Interviewer: A tryptophan stands out at this site on the head closure knob, among mostly charged residues. These are the starting sequences.

Target: MRYDKKICFVKKSSDPVYNEETGNYDEAEQHREWRSCLISDMGVEMMNFLFGTVESGAKTIALPGSVHIAYDYLEDEEGRRYKAELRQEARHDTIYQVKRLQ

Antibody Fv: VH: EVQLVQSGAEVKKPGESLKISCKGSGYTFTDFQIHWVRQAPGQRLEWMGSIDPHDGGTAYNQKFKDRFVFSLDTSVSTAYLQISSLKAEDTAVYYCARLENLALNYWGQGTTVTVSS VL: DIQMTQSPSSVSASVGDRVTITCSASQGIEDFLNWYQQKPGKAPKLLIYHASTLQSGVPSRFSGSGSGTDFTLTISSLQPEDFATYYCQYSDATKRTFGGGTKLEIK

Predicted starting complex, target first:
Amino acid sequence: MRYDKKICFVKKSSDPVYNEETGNYDEAEQHREWRSCLISDMGVEMMNFLFGTVESGAKTIALPGSVHIAYDYLEDEEGRRYKAELRQEARHDTIYQVKRLQ
Amino acid sequence: EVQLVQSGAEVKKPGESLKISCKGSGYTFTDFQIHWVRQAPGQRLEWMGSIDPHDGGTAYNQKFKDRFVFSLDTSVSTAYLQISSLKAEDTAVYYCARLENLALNYWGQGTTVTVSS
Amino acid sequence: DIQMTQSPSSVSASVGDRVTITCSASQGIEDFLNWYQQKPGKAPKLLIYHASTLQSGVPSRFSGSGSGTDFTLTISSLQPEDFATYYCQYSDATKRTFGGGTKLEIK
């Protein structure tokens, strides 16, 4: 099947909140939306276009249909975080060209 | 050939501390998160939290935000779970596991911890 | 918080039987459900992820189905090595909740 992976659109919705009971900051609230997708290694031509060099961990993420989800970063099923460098509308897909966040 | 090998069983008294190791091999250690799962005798599996060897980031189940600390030594492909101020209810088997596809597909053999006076 | 309820808590069956174990979530969880097998003294073993996707190396007699709140694990023809405890687990990136387990015993 073409869309055999999942990707999460993560949007931060608040600042970290101090927890008086623990004495620590709790993580900021997040809005998370999962979508089925195909994830592949980014092609060398696209890497040169976007980065001017080969970029380790760069991915191409294809989602069925037209996707308009607000996000700050993307997260895969292994918990890896990505920044989208380019969003492309294809005939039947939405394509994100992404690199690994530090 | 992916393996997670944990340190051996521990018998402790209340108030002591311990540190469990989980050594990964057969894969690039920094590419996958390590998750910790507890199982008290006769009880269900209980997710404790995770650590990401890529950046050291941690996430804790709220229940385990105190006394439980995850850490790493990536130079030897090893994750650690430290438990301080041990209590009798910490008696359990502690597992490390690797996350893939939002599932825990490789597990350590478990470390049995017994806390008794 | 999402609670996972497994039933039955135990089941007795004979080799060759078809066995069905259920798992219910307190809220819709789409297909974010895993199944694990655990034998006494051993670590859990992943059987199924994404509710119905069989993990590599797991025999085809295991299958999973369901979405939303109600899920099943089916063993089509029980083998002697299948006597174990089975756990479902809700898992997305931030929450991981195990069910109470179902012990499968020889009749």

Designer: That is W34. Numbering is sequential along each chain; H: and L: mark the antibody's heavy and light chains, and unprefixed residues are the target's. However plausible, the structures and binding effects here are computed, not measured.

Interviewer: What does H:L99T do in CDR-H3?

Designer: By the model, the mutant is much less likely to bind. Leucine rests against E78, and with threonine no reliable pose emerges. A shorter, polar side chain probably cannot replace that packing.

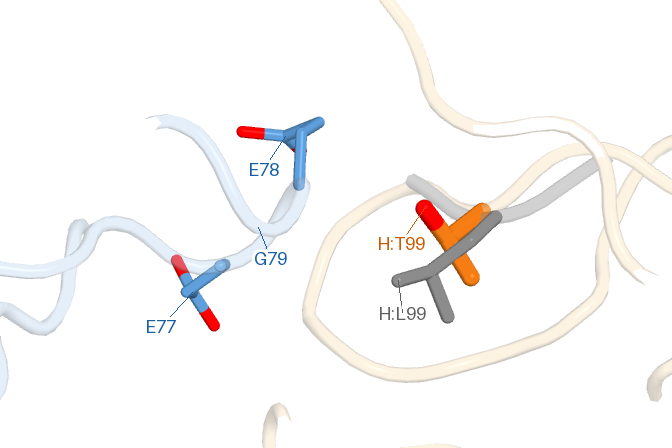
H:L99T near E77, E78 and G79, with the old side chain gray, the new one orange and target residues blue. Here and below, any dashes link polar atoms that lie close in one sampled model; the description keeps to bonds found in a majority of the models.

Interviewer: And H:D31L with H:L102G?

Designer: Predicted binding becomes far less likely, with no dependable pose. In the baseline, our best design so far, the H:D31 backbone hydrogen-bonds to R80, while H:L102 lies against W34 and E77 and pairs backbones with E77. Glycine removes that side chain, though either mutation could be responsible.

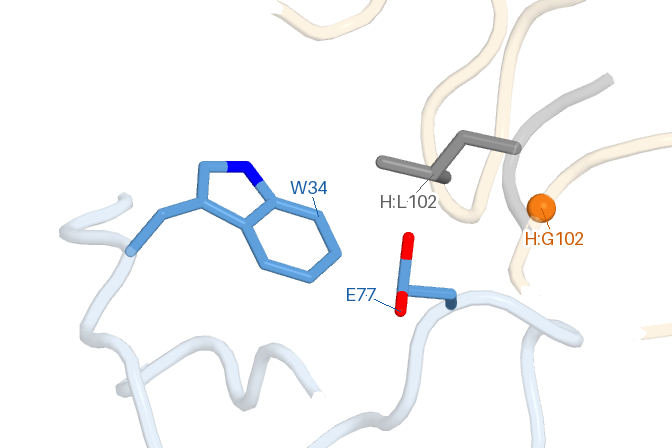
H:L102G beside W34 and E77.

Interviewer: How about H:H54E in CDR-H2?

Designer: The model finds it much less likely to bind. Histidine packs against R100. Glutamate might seem a natural partner for arginine, but the complex becomes uncertain, suggesting the ring's fit matters more than opposite charge.

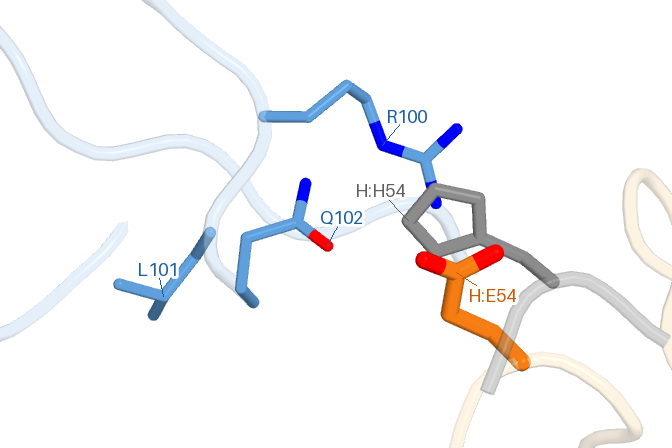
H:H54E near R100, L101 and Q102.

Interviewer: What about H:F32V in CDR-H1?

Designer: It is less likely to bind, by the model. Phenylalanine leans on E78, whereas valine, apparently too short, keeps no consistent contact with the target.

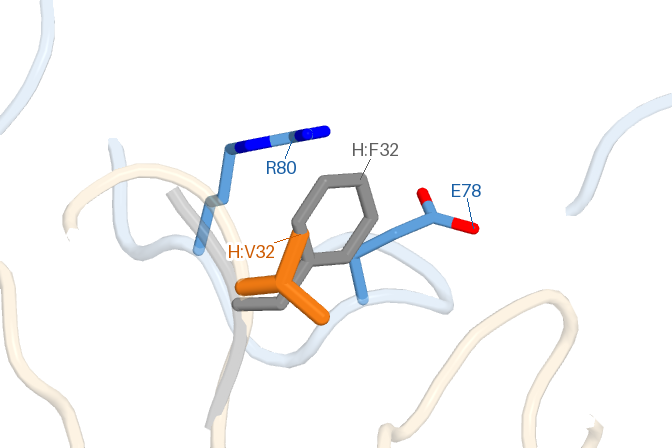
H:F32V near E78 and R80.

Interviewer: And H:H54S?

Designer: The predicted chance of binding falls. Serine only grazes R100 and Q102, and L:H50 loses its packing against K6. This again suggests that the histidine ring supplies useful surface.

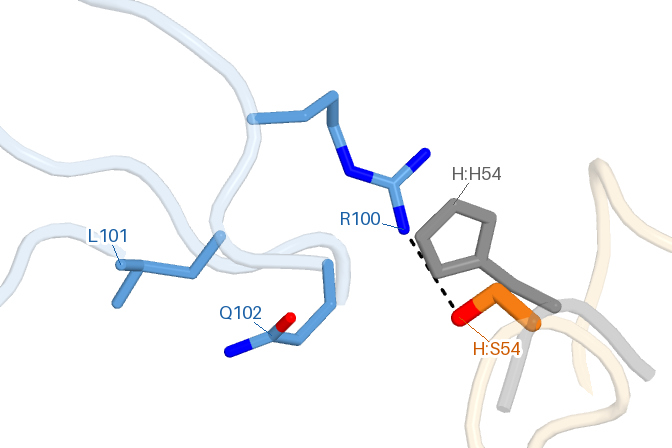
H:H54S alongside R100, L101 and Q102.

Interviewer: What happens with L:F32M in CDR-L1?

Designer: By the model, it is about as likely to bind as the baseline. Phenylalanine touches K6 and W34; methionine keeps only W34. L:H50 also loses its packing on K6, and L:T94 on R32, but L:D92 gains a salt bridge to R32 and both packs against and hydrogen-bonds to W34. These changes may cancel, and phenylalanine stays.

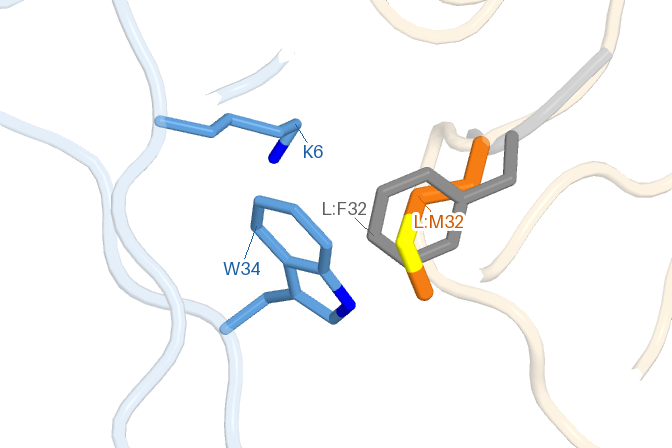
L:F32M beside K6 and W34.

Interviewer: And H:D31Y?

Designer: Binding looks no more or less likely in the prediction. The hydrogen bond to R80 survives, and because it uses the antibody's backbone, the side chain may matter little. The baseline keeps aspartate.

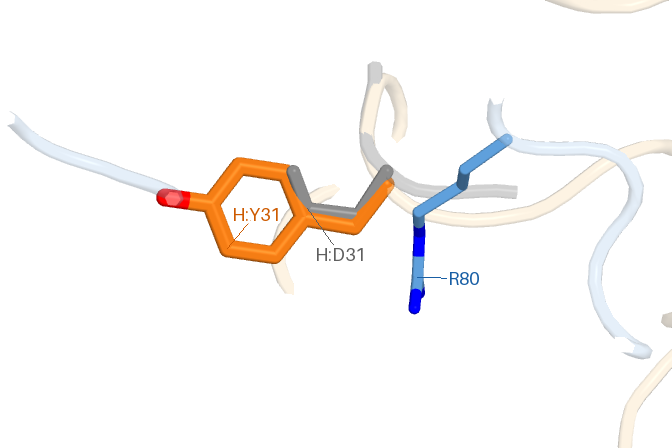
H:D31Y next to R80.

Interviewer: What of H:E100D with H:L102R?

Designer: That mutant is far less likely to bind, by the model, and cannot be placed with confidence. H:E100 packs against E78 despite their like charges. Aspartate shortens its reach, while arginine puts a charge where leucine meets W34. Either could hurt.

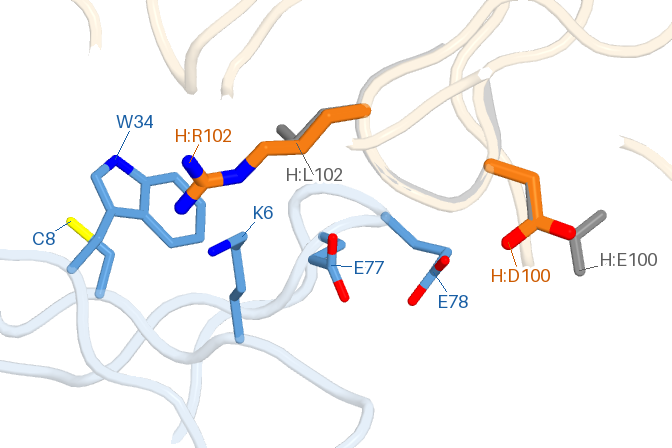
H:L102R and H:E100D laid onto the baseline pose, with K6, C8, W34, E77 and E78.

Interviewer: And H:H54S with H:L102T?

Designer: The model makes binding much less likely and offers no trustworthy pose. Serine alone does less harm, so threonine probably adds to the damage by offering W34 and E77 less nonpolar surface.

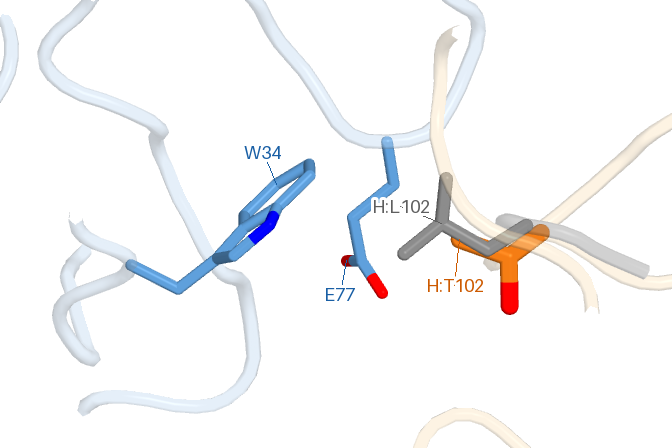
H:L102T near W34 and E77.

Interviewer: How does H:E100L fare with H:N101L?

Designer: It is predicted to be far less likely to bind. Originally H:E100 rests on E78, and the H:N101 backbone hydrogen-bonds to it. Removing the like charge sounds helpful, but the pose becomes uncertain. Two leucines may suit this charged patch poorly, though their effects cannot be separated.

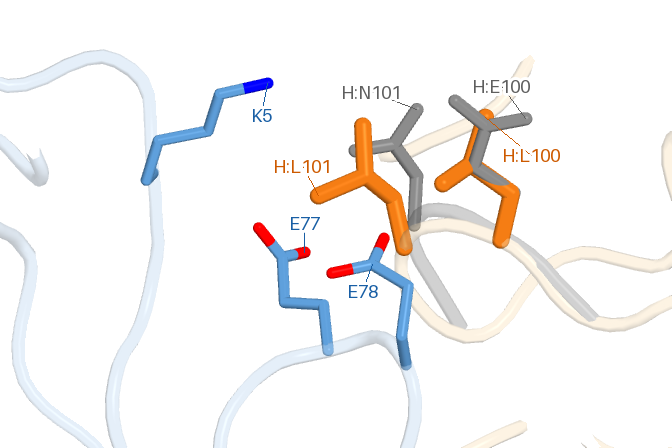
H:N101L and H:E100L laid onto the baseline pose, near K5, E77 and E78.

Interviewer: What about H:L102M?

Designer: Binding is less likely, by the model. Methionine keeps the packing against W34 and E77 and the backbone bond to E77, but the pose shifts. The contacts don't explain the loss; leucine's shape may simply fit better.

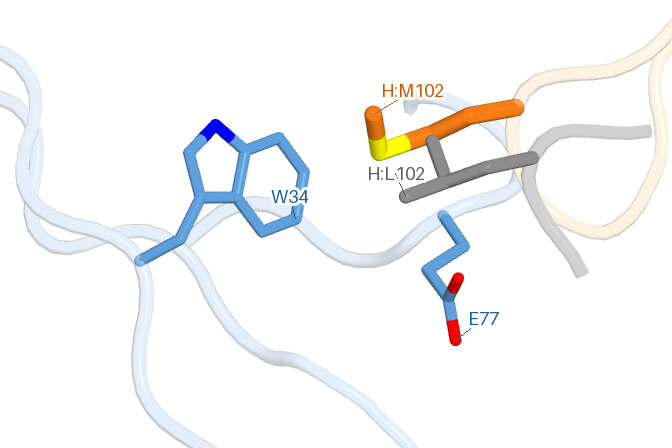
H:L102M against W34 and E77.

Interviewer: And L:F32D?

Designer: The computed likelihood of binding drops sharply, and no convincing pose remains. Aspartate could in principle attract K6, but it gives up the nonpolar surface that covers W34 and the lysine's carbon chain.

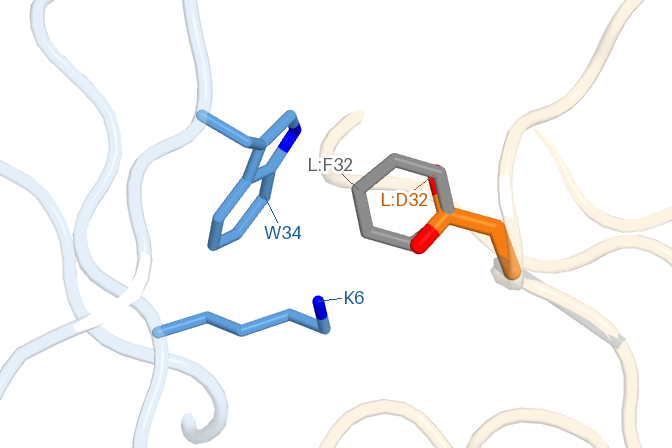
L:F32D laid onto the baseline pose, beside K6 and W34.

Interviewer: And L:F32L?

Designer: This mutant is more likely to bind, by the model, and becomes the baseline. Leucine retains both K6 and W34, and L:D92 gains a salt bridge to R32. Methionine also allows that bridge but loses K6, so the advantage may lie in having both.

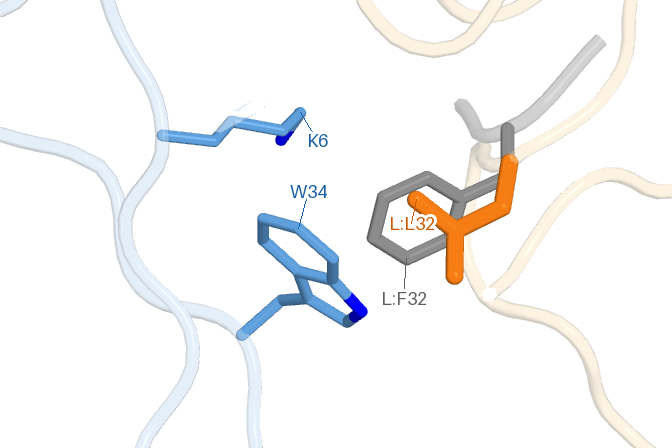
L:F32L against K6 and W34.

Interviewer: What does H:H54D do with L:L32E?

Designer: The model rates it much less likely to bind than the new baseline, with no reliable pose. Acids replace the histidine against R100 and the leucine against K6 and W34. An acid at either position alone is already damaging, so both may contribute.

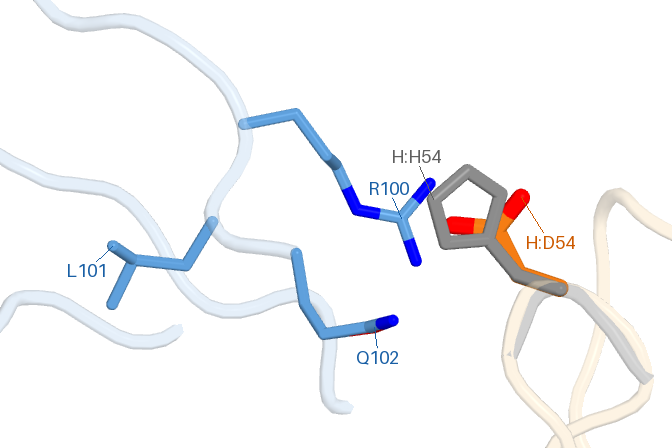
H:H54D laid onto the baseline pose, near R100, L101 and Q102.

Interviewer: And H:L102I with L:A93F?

Designer: Binding becomes far less likely in the model. Isoleucine keeps the packing and backbone bond with E77 but loses W34. In CDR-L3, alanine touches R32 in this baseline, and phenylalanine extends that to E27 and Q30. H:H54 also gains a hydrogen bond to the L101 backbone. Losing W34 may outweigh those gains, or the added bulk may itself be harmful.

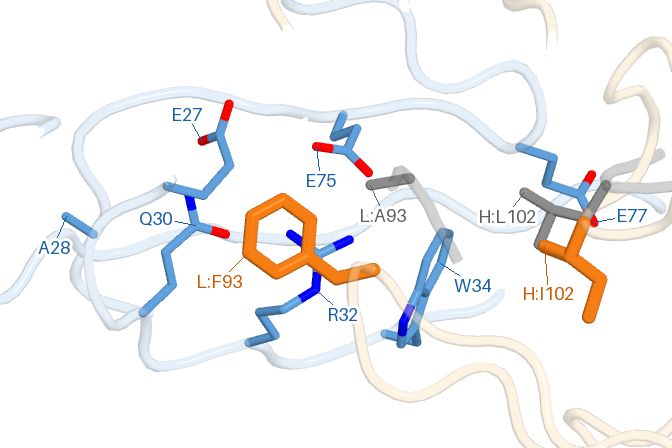
H:L102I and L:A93F with E27, A28, Q30, R32, W34, E75 and E77.

Interviewer: How about L:D92E in CDR-L3?

Designer: By the model, the likelihood of binding is essentially unchanged. Glutamate preserves the salt bridge to R32 and the hydrogen bond and packing with W34, losing only the packing on R32. Either acid seems to serve, and aspartate stays.

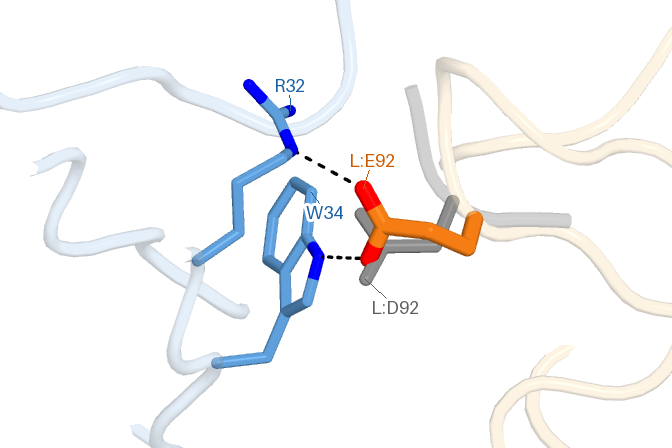
L:D92E near R32 and W34, with the old binder laid onto the new pose.

Interviewer: And H:D31E with H:N101R?

Designer: Together they make the mutant more likely to bind, by the model, and both enter the baseline. The backbone bonds to R80 and E78 persist. Arginine adds a salt bridge to E77, packing against K5 and E77, and a hydrogen bond to the D4 backbone. A long, positive side chain plausibly suits this acidic loop, though neither mutation appears alone.

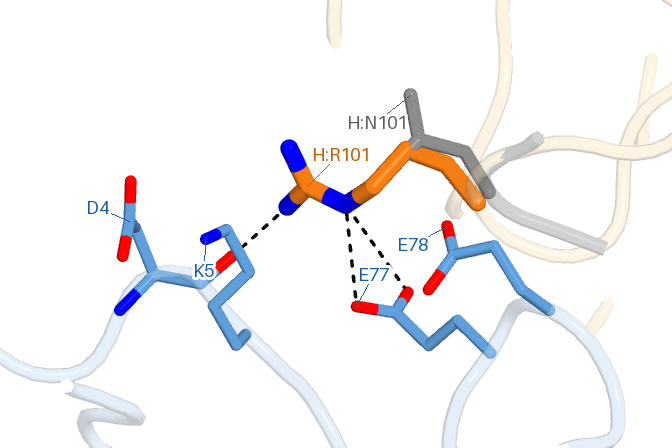
H:N101R among D4, K5, E77 and E78.

Interviewer: What about H:Q33D in CDR-H1?

Designer: The prediction makes it less likely to bind. Both side chains only brush E78 and G79, and H:D55 gains a salt bridge to R81. The contacts leave the decline unexplained, though another negative charge near E78 may be unwelcome.

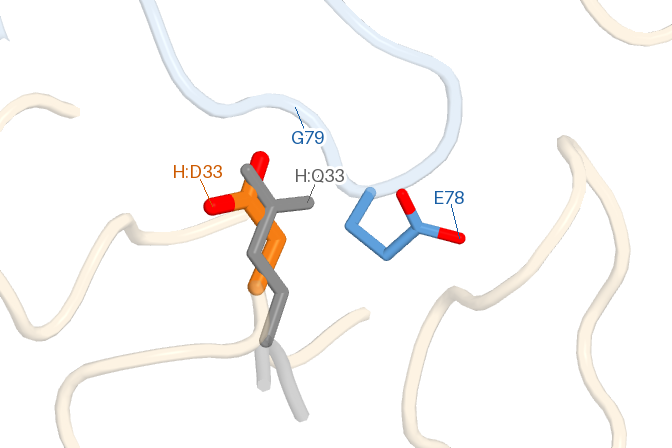
H:Q33D near E78 and G79.

Interviewer: Which design comes out best overall?

Designer: The one carrying L:F32L, H:D31E and H:N101R. It has a confidently modelled interface and is predicted to be more likely to bind than the starting antibody.

Final design: VH: EVQLVQSGAEVKKPGESLKISCKGSGYTFTEFQIHWVRQAPGQRLEWMGSIDPHDGGTAYNQKFKDRFVFSLDTSVSTAYLQISSLKAEDTAVYYCARLERLALNYWGQGTTVTVSS VL: DIQMTQSPSSVSASVGDRVTITCSASQGIEDLLNWYQQKPGKAPKLLIYHASTLQSGVPSRFSGSGSGTDFTLTISSLQPEDFATYYCQYSDATKRTFGGGTKLEIK

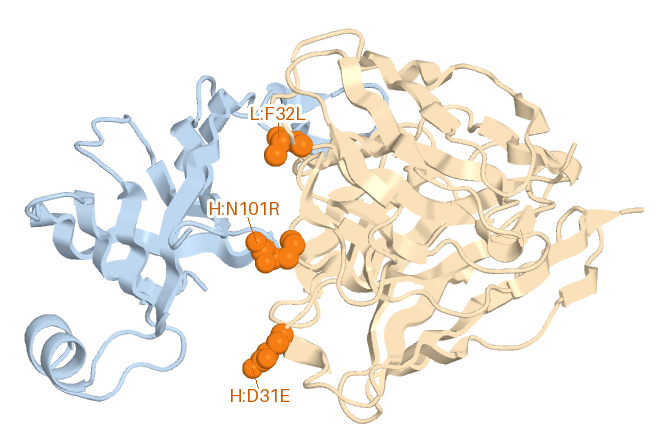
The final complex, with the target pale blue, the antibody pale orange and side chains that differ from the start as orange spheres.

Interviewer: So what does this target want from a binder?

Designer: The predictions favor leucines around W34, with H:L102 also meeting E77 and L:L32 also meeting K6. Around E78 they favor keeping H:L99, H:F32 and H:E100, and against R100, the ring of H:H54. The favored design pairs charges through H:R101 with E77, L:D31 with K6 and an acid at L:92 with R32, while L:H50 touches K6 and hydrogen-bonds to E77. H:31 bonds through its backbone and tolerates some variety.

The predictions argue against shrinking the side chains that pack on E78, replacing H:L102 even with similar residues, or putting acids at H:33, H:54 or L:32. A nearby lysine or arginine appears to be a poor reason to trade good packing for a negative charge.